# Designing a nanobody against the copper chaperone CopZ

The target is the copper chaperone CopZ from Eubacteriales.

Target sequence: MEENQMEKVELHVEGMACGECEAHVNHAVRQLPGIKKVKSSRRKKQTVVEYDPAQVTVGQIRDAVNATGYEVK

Starting nanobody, numbered sequentially along the chain: QVQLQESGGGLVQAGGSLRLSCAASGRTFSIFSMGWFRQAPGTEREFVAAINLFIDRAYYADSVKGRFTISIDKAKNTVYLQMNSLKPEDTAVYYCAAYMLDESGLPRFYWGQGTQVTVSS

A model of the two together, with the target as the first chain:
């Protein structure tokens, strides 16, 4: 029996100028294993991710966002 | 189908320079970004540099700022990474990545197979 433990990370993300930008970031993060929820806000310059730390690391999440063309600070 | 092909890797002494190239071949559509990632043995792949092609903005991991420069030749769909003042900790396989629409209009990641960079002291 294994417990599901979800963790949450907030990333500072620059360059999201429109709602489509938010969708691109969300779509990219959702391709990673172990992602439960993702929400990007261009107004807050923030992407919040709930994830299973046994399946994905914060580093992998940061890399996915950086790969979209939107810089993680 | 799009393929990314890296080139320019090799063995170089610390303090030296290399220039990596990555050409996107095949039928390309709206490319949002191209960039470079790297992975050393026993570590996670890490972000190095990328350029947002919509606004023509380059950005870098802190560990390479001031030493590496990303540039693009849009006519050739080719991104370059000029790596100066190389250090042994820069030793890794360097992967090219692109984020672009496929033929169906869906955004997808495309990754190259990697090119080895080895920096000796």
């Amino acid at each position: 029996m294994e417990e599901n433990q979800m963790e949450k990370v907030e990333l500072h993300v620059e360059g999201m100028a429109c709602g489509e930008c938010e969708a691109h970031v969300n779509h990219a993060v959702r391709q990673l294993p172990g992602i439960k929820k993702v929400k990007s806000s261009r107004r807050k310059k923030q992407t919040v991710v709930e994830y299973d730390p046994a399946q994905v690391t914060v580093g992998q999440i940061r890399d996915a966002v950086n790969a979209t063309g939107y810089e993680v600070k | 189908q799009v393929q990314l092909q890296e080139s320019g890797g090799g063995l170089v002494q610390a303090g030296g320079s290399l220039r990596l190239s990555c050409a996107a071949s095949g039928r390309t559509f709206s490319i949002f970004s191209m960039g470079w990632f790297r992975q050393a043995p026993g570590t996670e792949r890490e972000f190095v540099a990328a350029i947002n092609l919509f606004i023509d903005r380059a950005y870098y991991a802190d560990s390479v700022k001031g030493r590496f420069t990303i540039s693009i030749d849009k006519a050739k769909n080719t991104v370059y990474l000029q790596m100066n003042s190389l250090k042994p900790e820069d030793t890794a396989v360097y992967y090219c990545a692109a984020y672009m629409l496929d033929e169906s209009g869906l955004p997808r990641f495309y990754w190259g197979q990697g090119t080895q960079v080895t920096v000796s002291s």

Every structure and outcome here is a computer prediction, not a measurement.

## 1. F32S, S33N and Y59H

What happens when two mutations in CDR1 join one in CDR2? The modelled interface deteriorates, and the starting design remains the template.

In the template, Phe32 rests on the target's His24, Ser33 hydrogen-bonds to its Ala67 backbone, and Tyr59 lies along its Gly69–Glu71 loop, bonding to the Asn66 and Tyr70 backbones. The mutant has no reliable placement. Lost aromatic surface may matter, but the mutations cannot be judged separately.

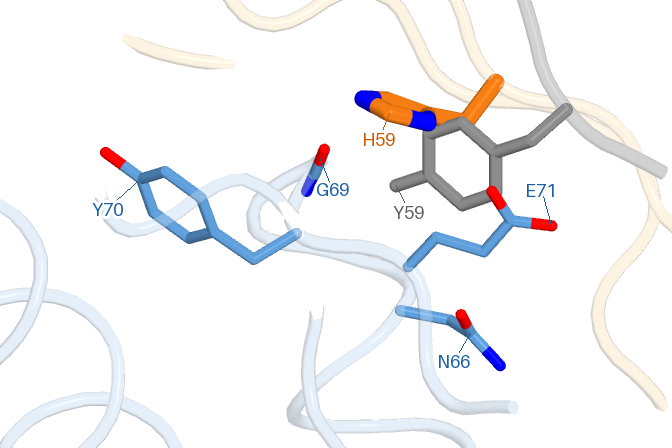
Y59H beside target Asn66, Gly69, Tyr70 and Glu71, with the old side chain gray, the new one orange and the target blue. Each close-up shows one of several predicted models, with close polar atoms joined by dashes; the text counts only contacts that most of the models share.

## 2. Y59R

And if only position 59 changes, to arginine? This is predicted to be harmless but no gain, so the template stays.

Arg59 hydrogen-bonds to the target's Asn66, touches Tyr70 and forms a salt bridge with Glu71. Meanwhile, the nanobody's Asn52 loses its bond to the target's Gly69 backbone. Gains and losses appear to cancel.

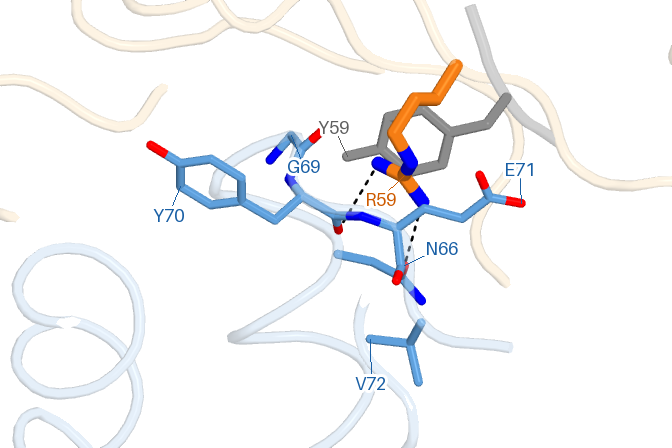
Y59R with target Asn66 and Gly69 through Val72.

## 3. N52Y

How does tyrosine fare at position 52 of CDR2? The modelled interaction gets much weaker, and the mutation is dropped.

Asn52 sits against the target's Gly69 and bonds to its backbone, whereas the mutant finds no dependable pose. Glycine lets a partner approach the main chain closely, so a bulky ring probably crowds this spot.

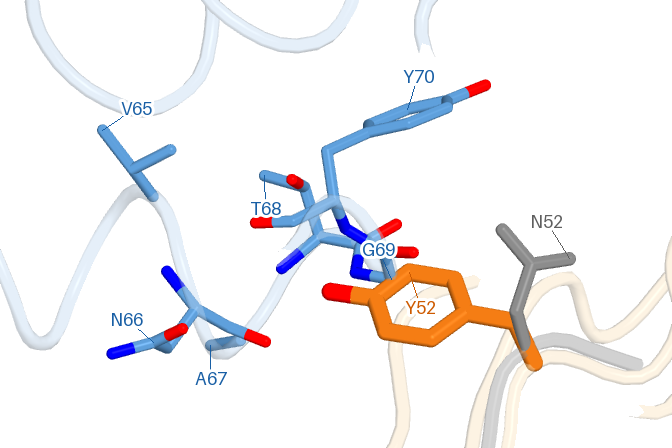
N52Y, laid onto the template's pose, with target Val65 through Tyr70.

## 4. F32H

What does histidine do at position 32 of CDR1? The modelled interface holds steady, and Phe32 stays.

His32 keeps the packing on the target's His24, adds contact with Tyr70, and hydrogen-bonds to Tyr70 and the Thr68 backbone. Why no gain? Polar groups give up water to form such bonds, which may offset the benefit.

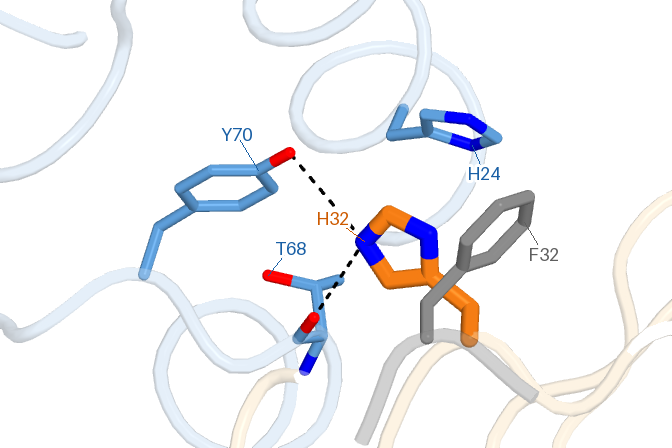
F32H with target His24, Thr68 and Tyr70.

## 5. T28I, I31L and Y99H

What follows from two aliphatic substitutions in CDR1 and a histidine in CDR3? The combination is predicted to be harmful and is discarded.

The nanobody's Thr28 and Ile31 make no lasting target contact. Tyr99, however, packs on the target's His24 and Thr68, spanning two helices, and bonds to the His24 backbone. That makes Y99H the likeliest suspect, though it is not isolated and the mutant's pose is uncertain.

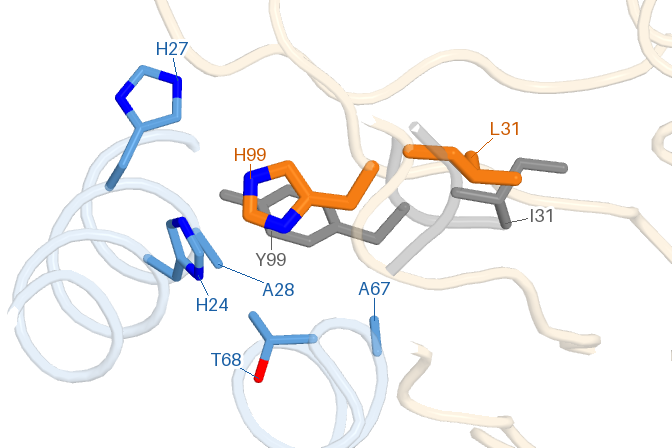
Y99H and I31L with target His24, His27, Ala28, Ala67 and Thr68.

## 6. F32Y and A50L

What if one side chain grows in CDR1 and another in CDR2? The modelled interface deteriorates sharply, so neither mutation is kept.

Phe32 lay on the target's His24, while Ala50 only grazed Asn66. The added hydroxyl or the branched leucine might crowd the interface, but without a trustworthy pose we cannot say which.

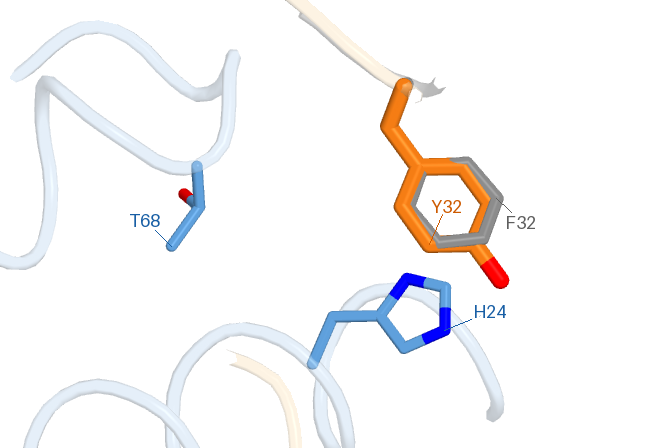
F32Y, laid onto the template's pose, with target His24 and Thr68.

## 7. F32T, N52V and Y99S

Suppose each CDR receives a small residue: what then? The modelled interaction becomes far weaker, and the template stands.

The mutant has no convincing pose. It gives up the rings that packed on the target's His24, and valine cannot make a side-chain hydrogen bond to Gly69. Any of these losses could contribute.

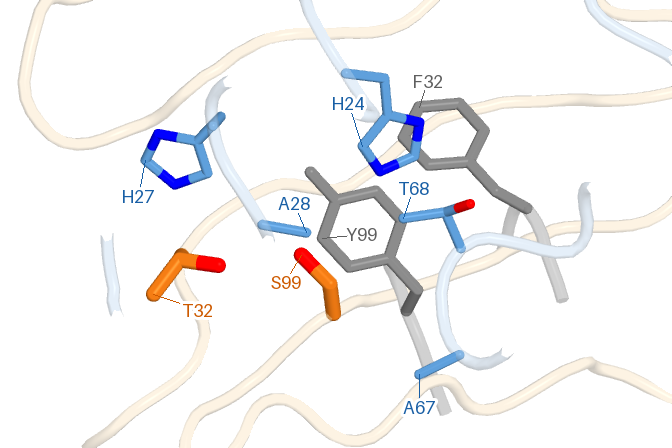
Y99S and F32T with target His24, His27, Ala28, Ala67 and Thr68.

## 8. Y99M

How does methionine compare with tyrosine at position 99 of CDR3? It is predicted to be harmless, without improving on Tyr99, which stays.

Met99 gives up the target's His24 and packs on Ala28 and Thr68. The nanobody's Phe32 and Ser33 gain contact with Thr68, while Phe109 loses it and Asn52 loses its Gly69 bond. A long, nonpolar side chain can apparently stand in for the ring.

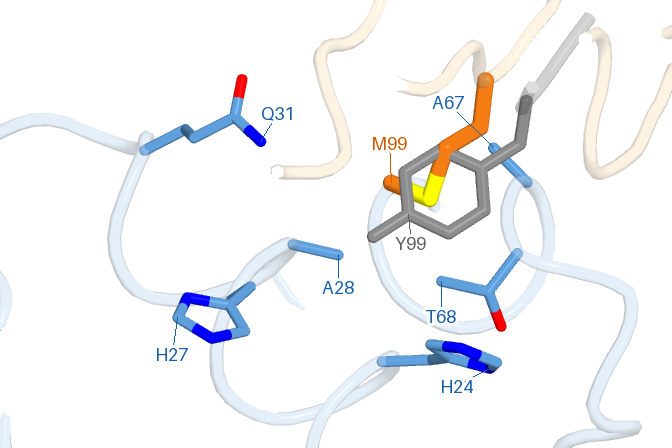
Y99M with target His24, His27, Ala28, Gln31, Ala67 and Thr68.

## 9. F32Q, Y99R and F109N

What comes of exchanging aromatic residues in CDR1 and CDR3 for polar ones? The set is predicted to be very harmful and is left behind.

Phe109 covered the target's Ala28, Ala67 and Thr68, next to the surface held by Phe32 and Tyr99. Those methyl-bearing residues offer little to an amide or a charge, which may be why the mutant has no clear pose.

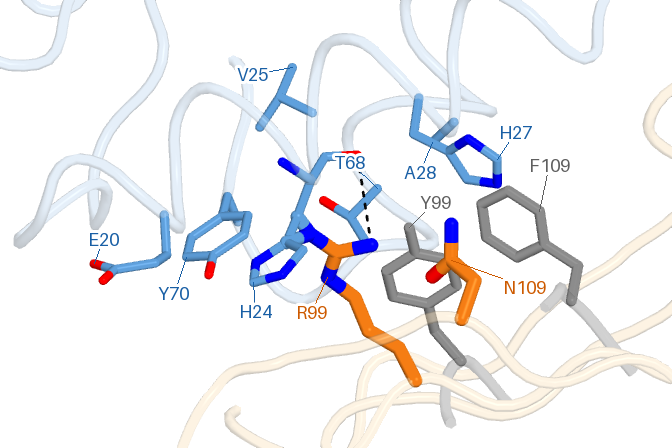
Y99R and F109N with target residues including His24, Ala28, Thr68 and Tyr70.

## 10. S33D, Y59S and Y99N

What about a short polar residue in each CDR? The modelled interface deteriorates badly, and the template is unchanged.

No reliable pose emerges. Both tyrosines lose their packing surface, and aspartate puts a charge where Ser33 bonded to the target's Ala67 backbone. The blame cannot be divided among them.

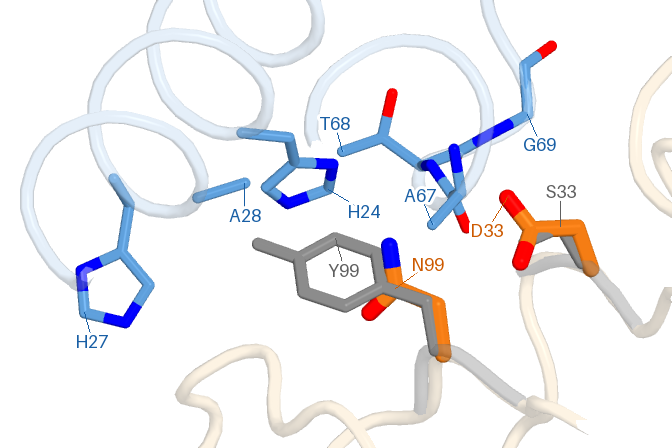
Y99N and S33D, laid onto the template's pose, with target residues including His24, Ala67, Thr68 and Gly69.

## 11. Y99K

How does lysine alone fare at position 99? The modelled interaction gets much weaker, so Tyr99 remains.

The packing on the target's His24 and Thr68 gives way to an uncertain pose. Lysine is long and flexible like the tolerated methionine, so its charge is the likely problem between these helices.

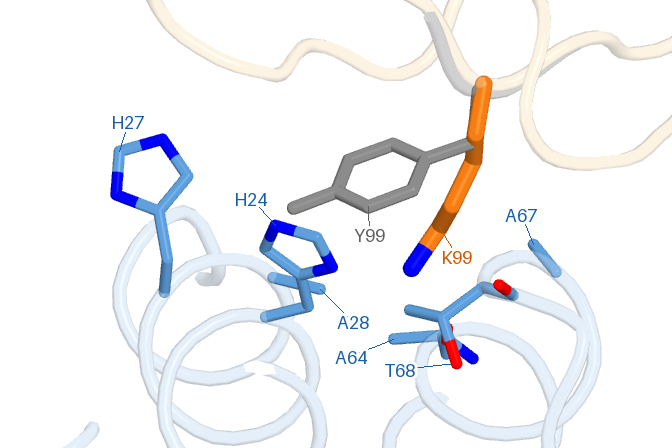
Y99K, laid onto the template's pose, with target residues including His24, Ala28, Ala67 and Thr68.

## 12. A50T

What does threonine do at position 50 of CDR2? The modelled interface improves, and this mutant becomes the template.

Ala50 brushed only the target's Asn66, whereas Thr50 also brushes Ala67 and Gly69. It may fill a small gap at the helix's end, although such light contacts do not fully explain the gain.

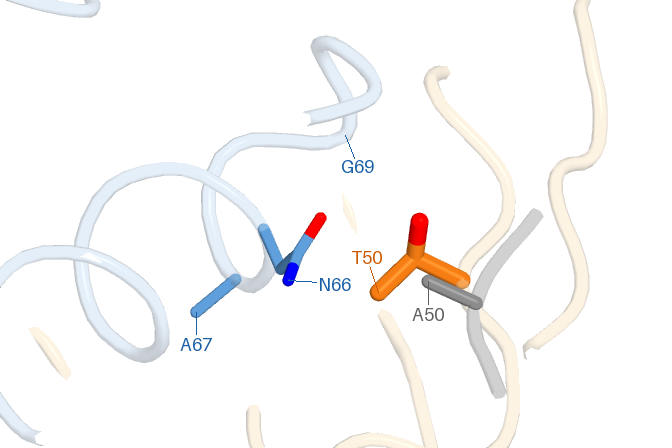
A50T with target Asn66, Ala67 and Gly69.

## 13. S33T, Y59F and F109I

What happens with a conservative mutation in each CDR? The modelled interaction gets much stronger, and all three enter the template.

In the Thr50 template, Ser33 bonded to the target's Ala67 and Thr68 backbones. Thr33 keeps the Thr68 bond and adds packing on Thr68 and Gly69. Phe59 retains tyrosine's contacts with the target's Gly69 and Glu71 and also reaches Glu14 and Gly15. Ile109 stays on Ala64 and Ala67 but leaves Ala28.

Elsewhere, the nanobody's Phe47 gains contact with Glu71, Asn52 loses a bond to Thr68, and Lys65 nears the target's like-charged Lys73. Closer nonpolar packing may explain the gain, but the credit belongs to the set.

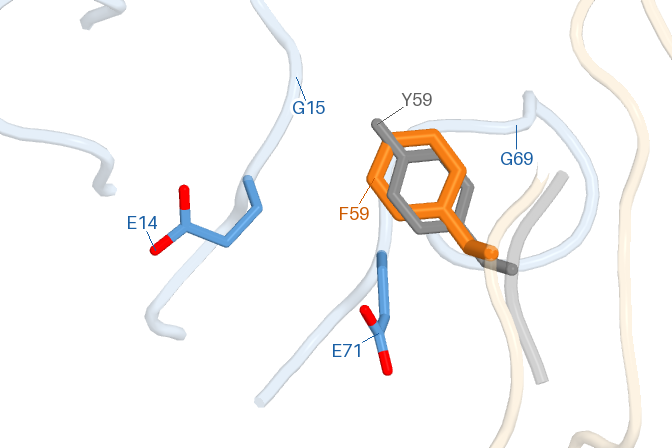
Y59F with target Glu14, Gly15, Gly69 and Glu71.

## 14. Y99F and I109R

What if CDR3 loses a hydroxyl and gains a charge? The pair is predicted to be very harmful and is not kept.

In this template, Tyr99 bonds to the target's His24 and Ala28 backbones, and Ile109 covers Ala64 and Ala67. Phenylalanine has no hydroxyl to bond with, and arginine poorly matches an alanine patch. Methionine's earlier tolerance at 99 points toward the arginine, but the mutant's pose is too uncertain to tell.

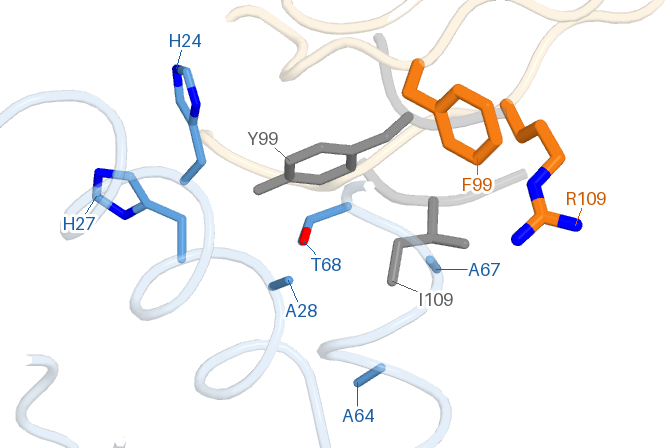
Y99F and I109R with target residues including His24, Ala28, Ala64 and Ala67.

## 15. L106S

What does serine do at position 106 of CDR3? The modelled interaction is essentially unchanged, and Leu106 stays.

The leucine only skims the target's Gln31, and serine makes no steady contact. This position seems to contribute little.

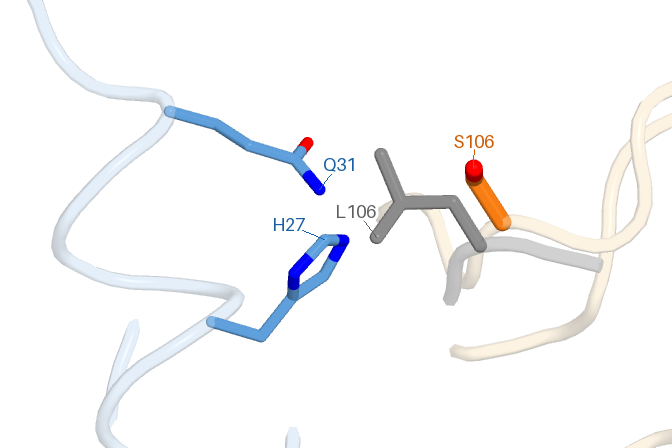
L106S with target His27 and Gln31.

## 16. T33P and F54L

How do proline in CDR1 and leucine in CDR2 fare together? The modelled interface deteriorates severely, and both are dropped.

Proline lacks the hydrogen-bond donors Thr33 could offer the target's Thr68 backbone. Leucine replaces a ring that in this template covers the target's Cys18, Glu20, Cys21 and His24. Either could explain why the mutant has no settled pose.

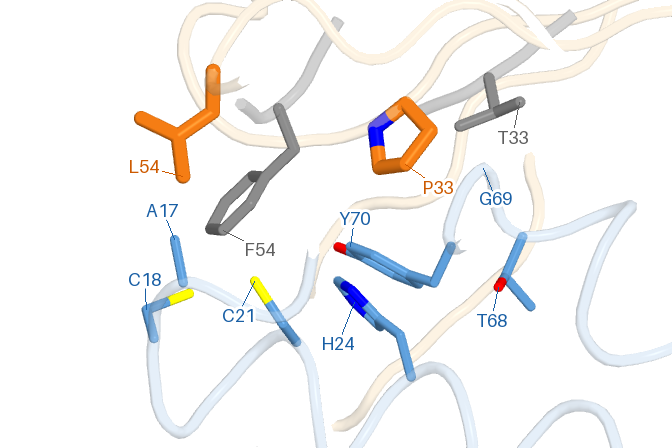
T33P and F54L with target residues including Cys18, Cys21, His24, Thr68 and Gly69.

## 17. F54I, F59Y and I109F

What if positions 59 and 109 revert while 54 becomes isoleucine? The modelled interaction gets far weaker, so the template stands.

Ile54 leaves the target's cysteines and only grazes Tyr70. Tyr59 picks up Tyr70 but loses Glu14 and Gly15, and Phe109 trades Ala64 for Ala28. The framework suffers too, as Arg45 loses its salt bridge to the target's Asp63. The interface seems to loosen broadly, with no single cause isolated.

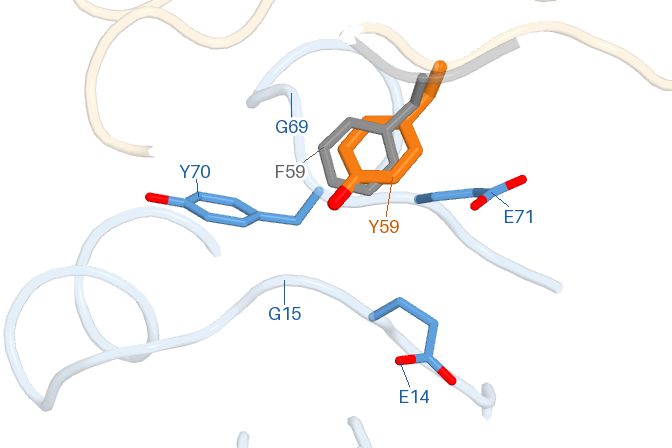
F59Y with target Glu14, Gly15, Gly69, Tyr70 and Glu71.

## 18. P107Y and R108M

What comes of replacing two neighbors in CDR3? The pair is predicted to be helpful and joins the template.

Pro107 packed on the target's His27, with a backbone bond to Gln31. Tyr107 instead packs on His24, and its backbone bonds to His27. Met108, like the arginine, hardly touches Gln31.

The nanobody's Phe54 gives up His24, and Tyr99 shifts its bond from that residue's backbone to its side chain. Phe32 gains the target's Tyr70 as Asn52 loses it, and Trp111 reaches Asp63. The new ring on His24 is a plausible source of the gain, though neither mutation is tested alone.

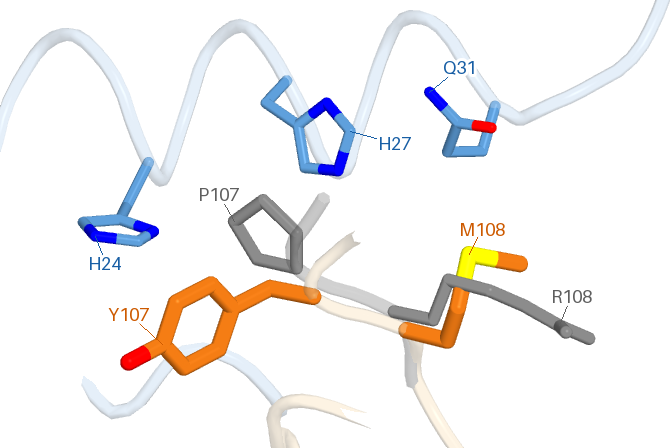
P107Y and R108M with target His24, His27 and Gln31.

## 19. T33S and F59R

What happens when serine returns to CDR1 and arginine is tried again in CDR2? The modelled interface deteriorates markedly, and neither is kept.

Ser33 still touches the target's Thr68 but loses the hydrogen bond and the Gly69 contact. Arg59 touches only Glu71, without a salt bridge, and Asn52 moves its bond from Gly69 to Thr68. Arginine matched tyrosine earlier, but here it replaces a phenylalanine with wider reach, so lost packing at either position could be responsible.

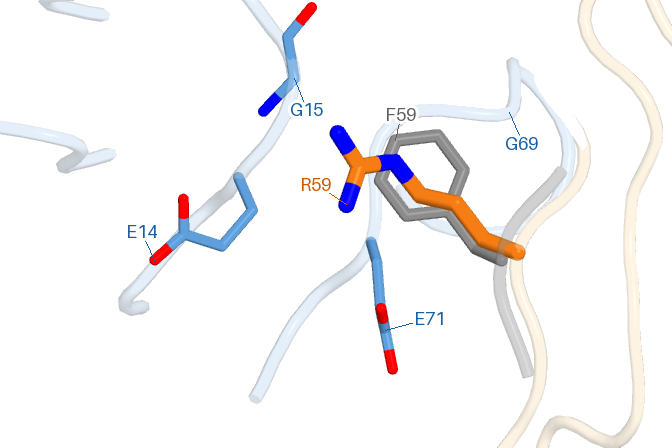
F59R with target Glu14, Gly15, Gly69 and Glu71.

## What the predictions favor

The best design is mutant 18, which carries S33T, A50T, Y59F, P107Y, R108M and F109I. Its modelled interface is confidently placed and far better than the starting one.

Final sequence: QVQLQESGGGLVQAGGSLRLSCAASGRTFSIFTMGWFRQAPGTEREFVATINLFIDRAFYADSVKGRFTISIDKAKNTVYLQMNSLKPEDTAVYYCAAYMLDESGLYMIYWGQGTQVTVSS

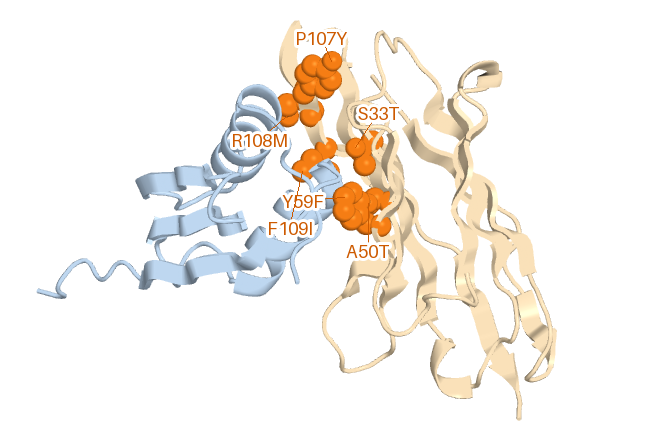
The final complex, with the target pale blue, the nanobody pale orange and the mutated side chains as orange spheres.

So what does CopZ want? The predictions favor large, uncharged side chains around its His24 helix: Phe32, Tyr99 and Tyr107, with Phe54 over the cysteines. Histidine at 32 and methionine at 99 are tolerated in the starting design.

Where the target's other helix turns into a loop at Thr68 and Gly69, they favor compact Thr33, Thr50 and Asn52, with Thr33 and Asn52 bonding to the backbone. Nonpolar Phe59 spans the target's Glu14–Gly15 and Gly69–Glu71 loops, and Ile109 covers Ala64 and Ala67. The framework adds packing through Phe37, Phe47 and Trp111, and salt bridges from Arg45 to the target's Asp63 and from Asp62 to its Lys73.

The clearest things the predictions warn against are a bulky ring at 52 and a positive charge at 99. Less certainly, since these mutations come in groups, they disfavor losing the ring at 54, placing polar residues at 109, and shrinking several aromatic side chains at once.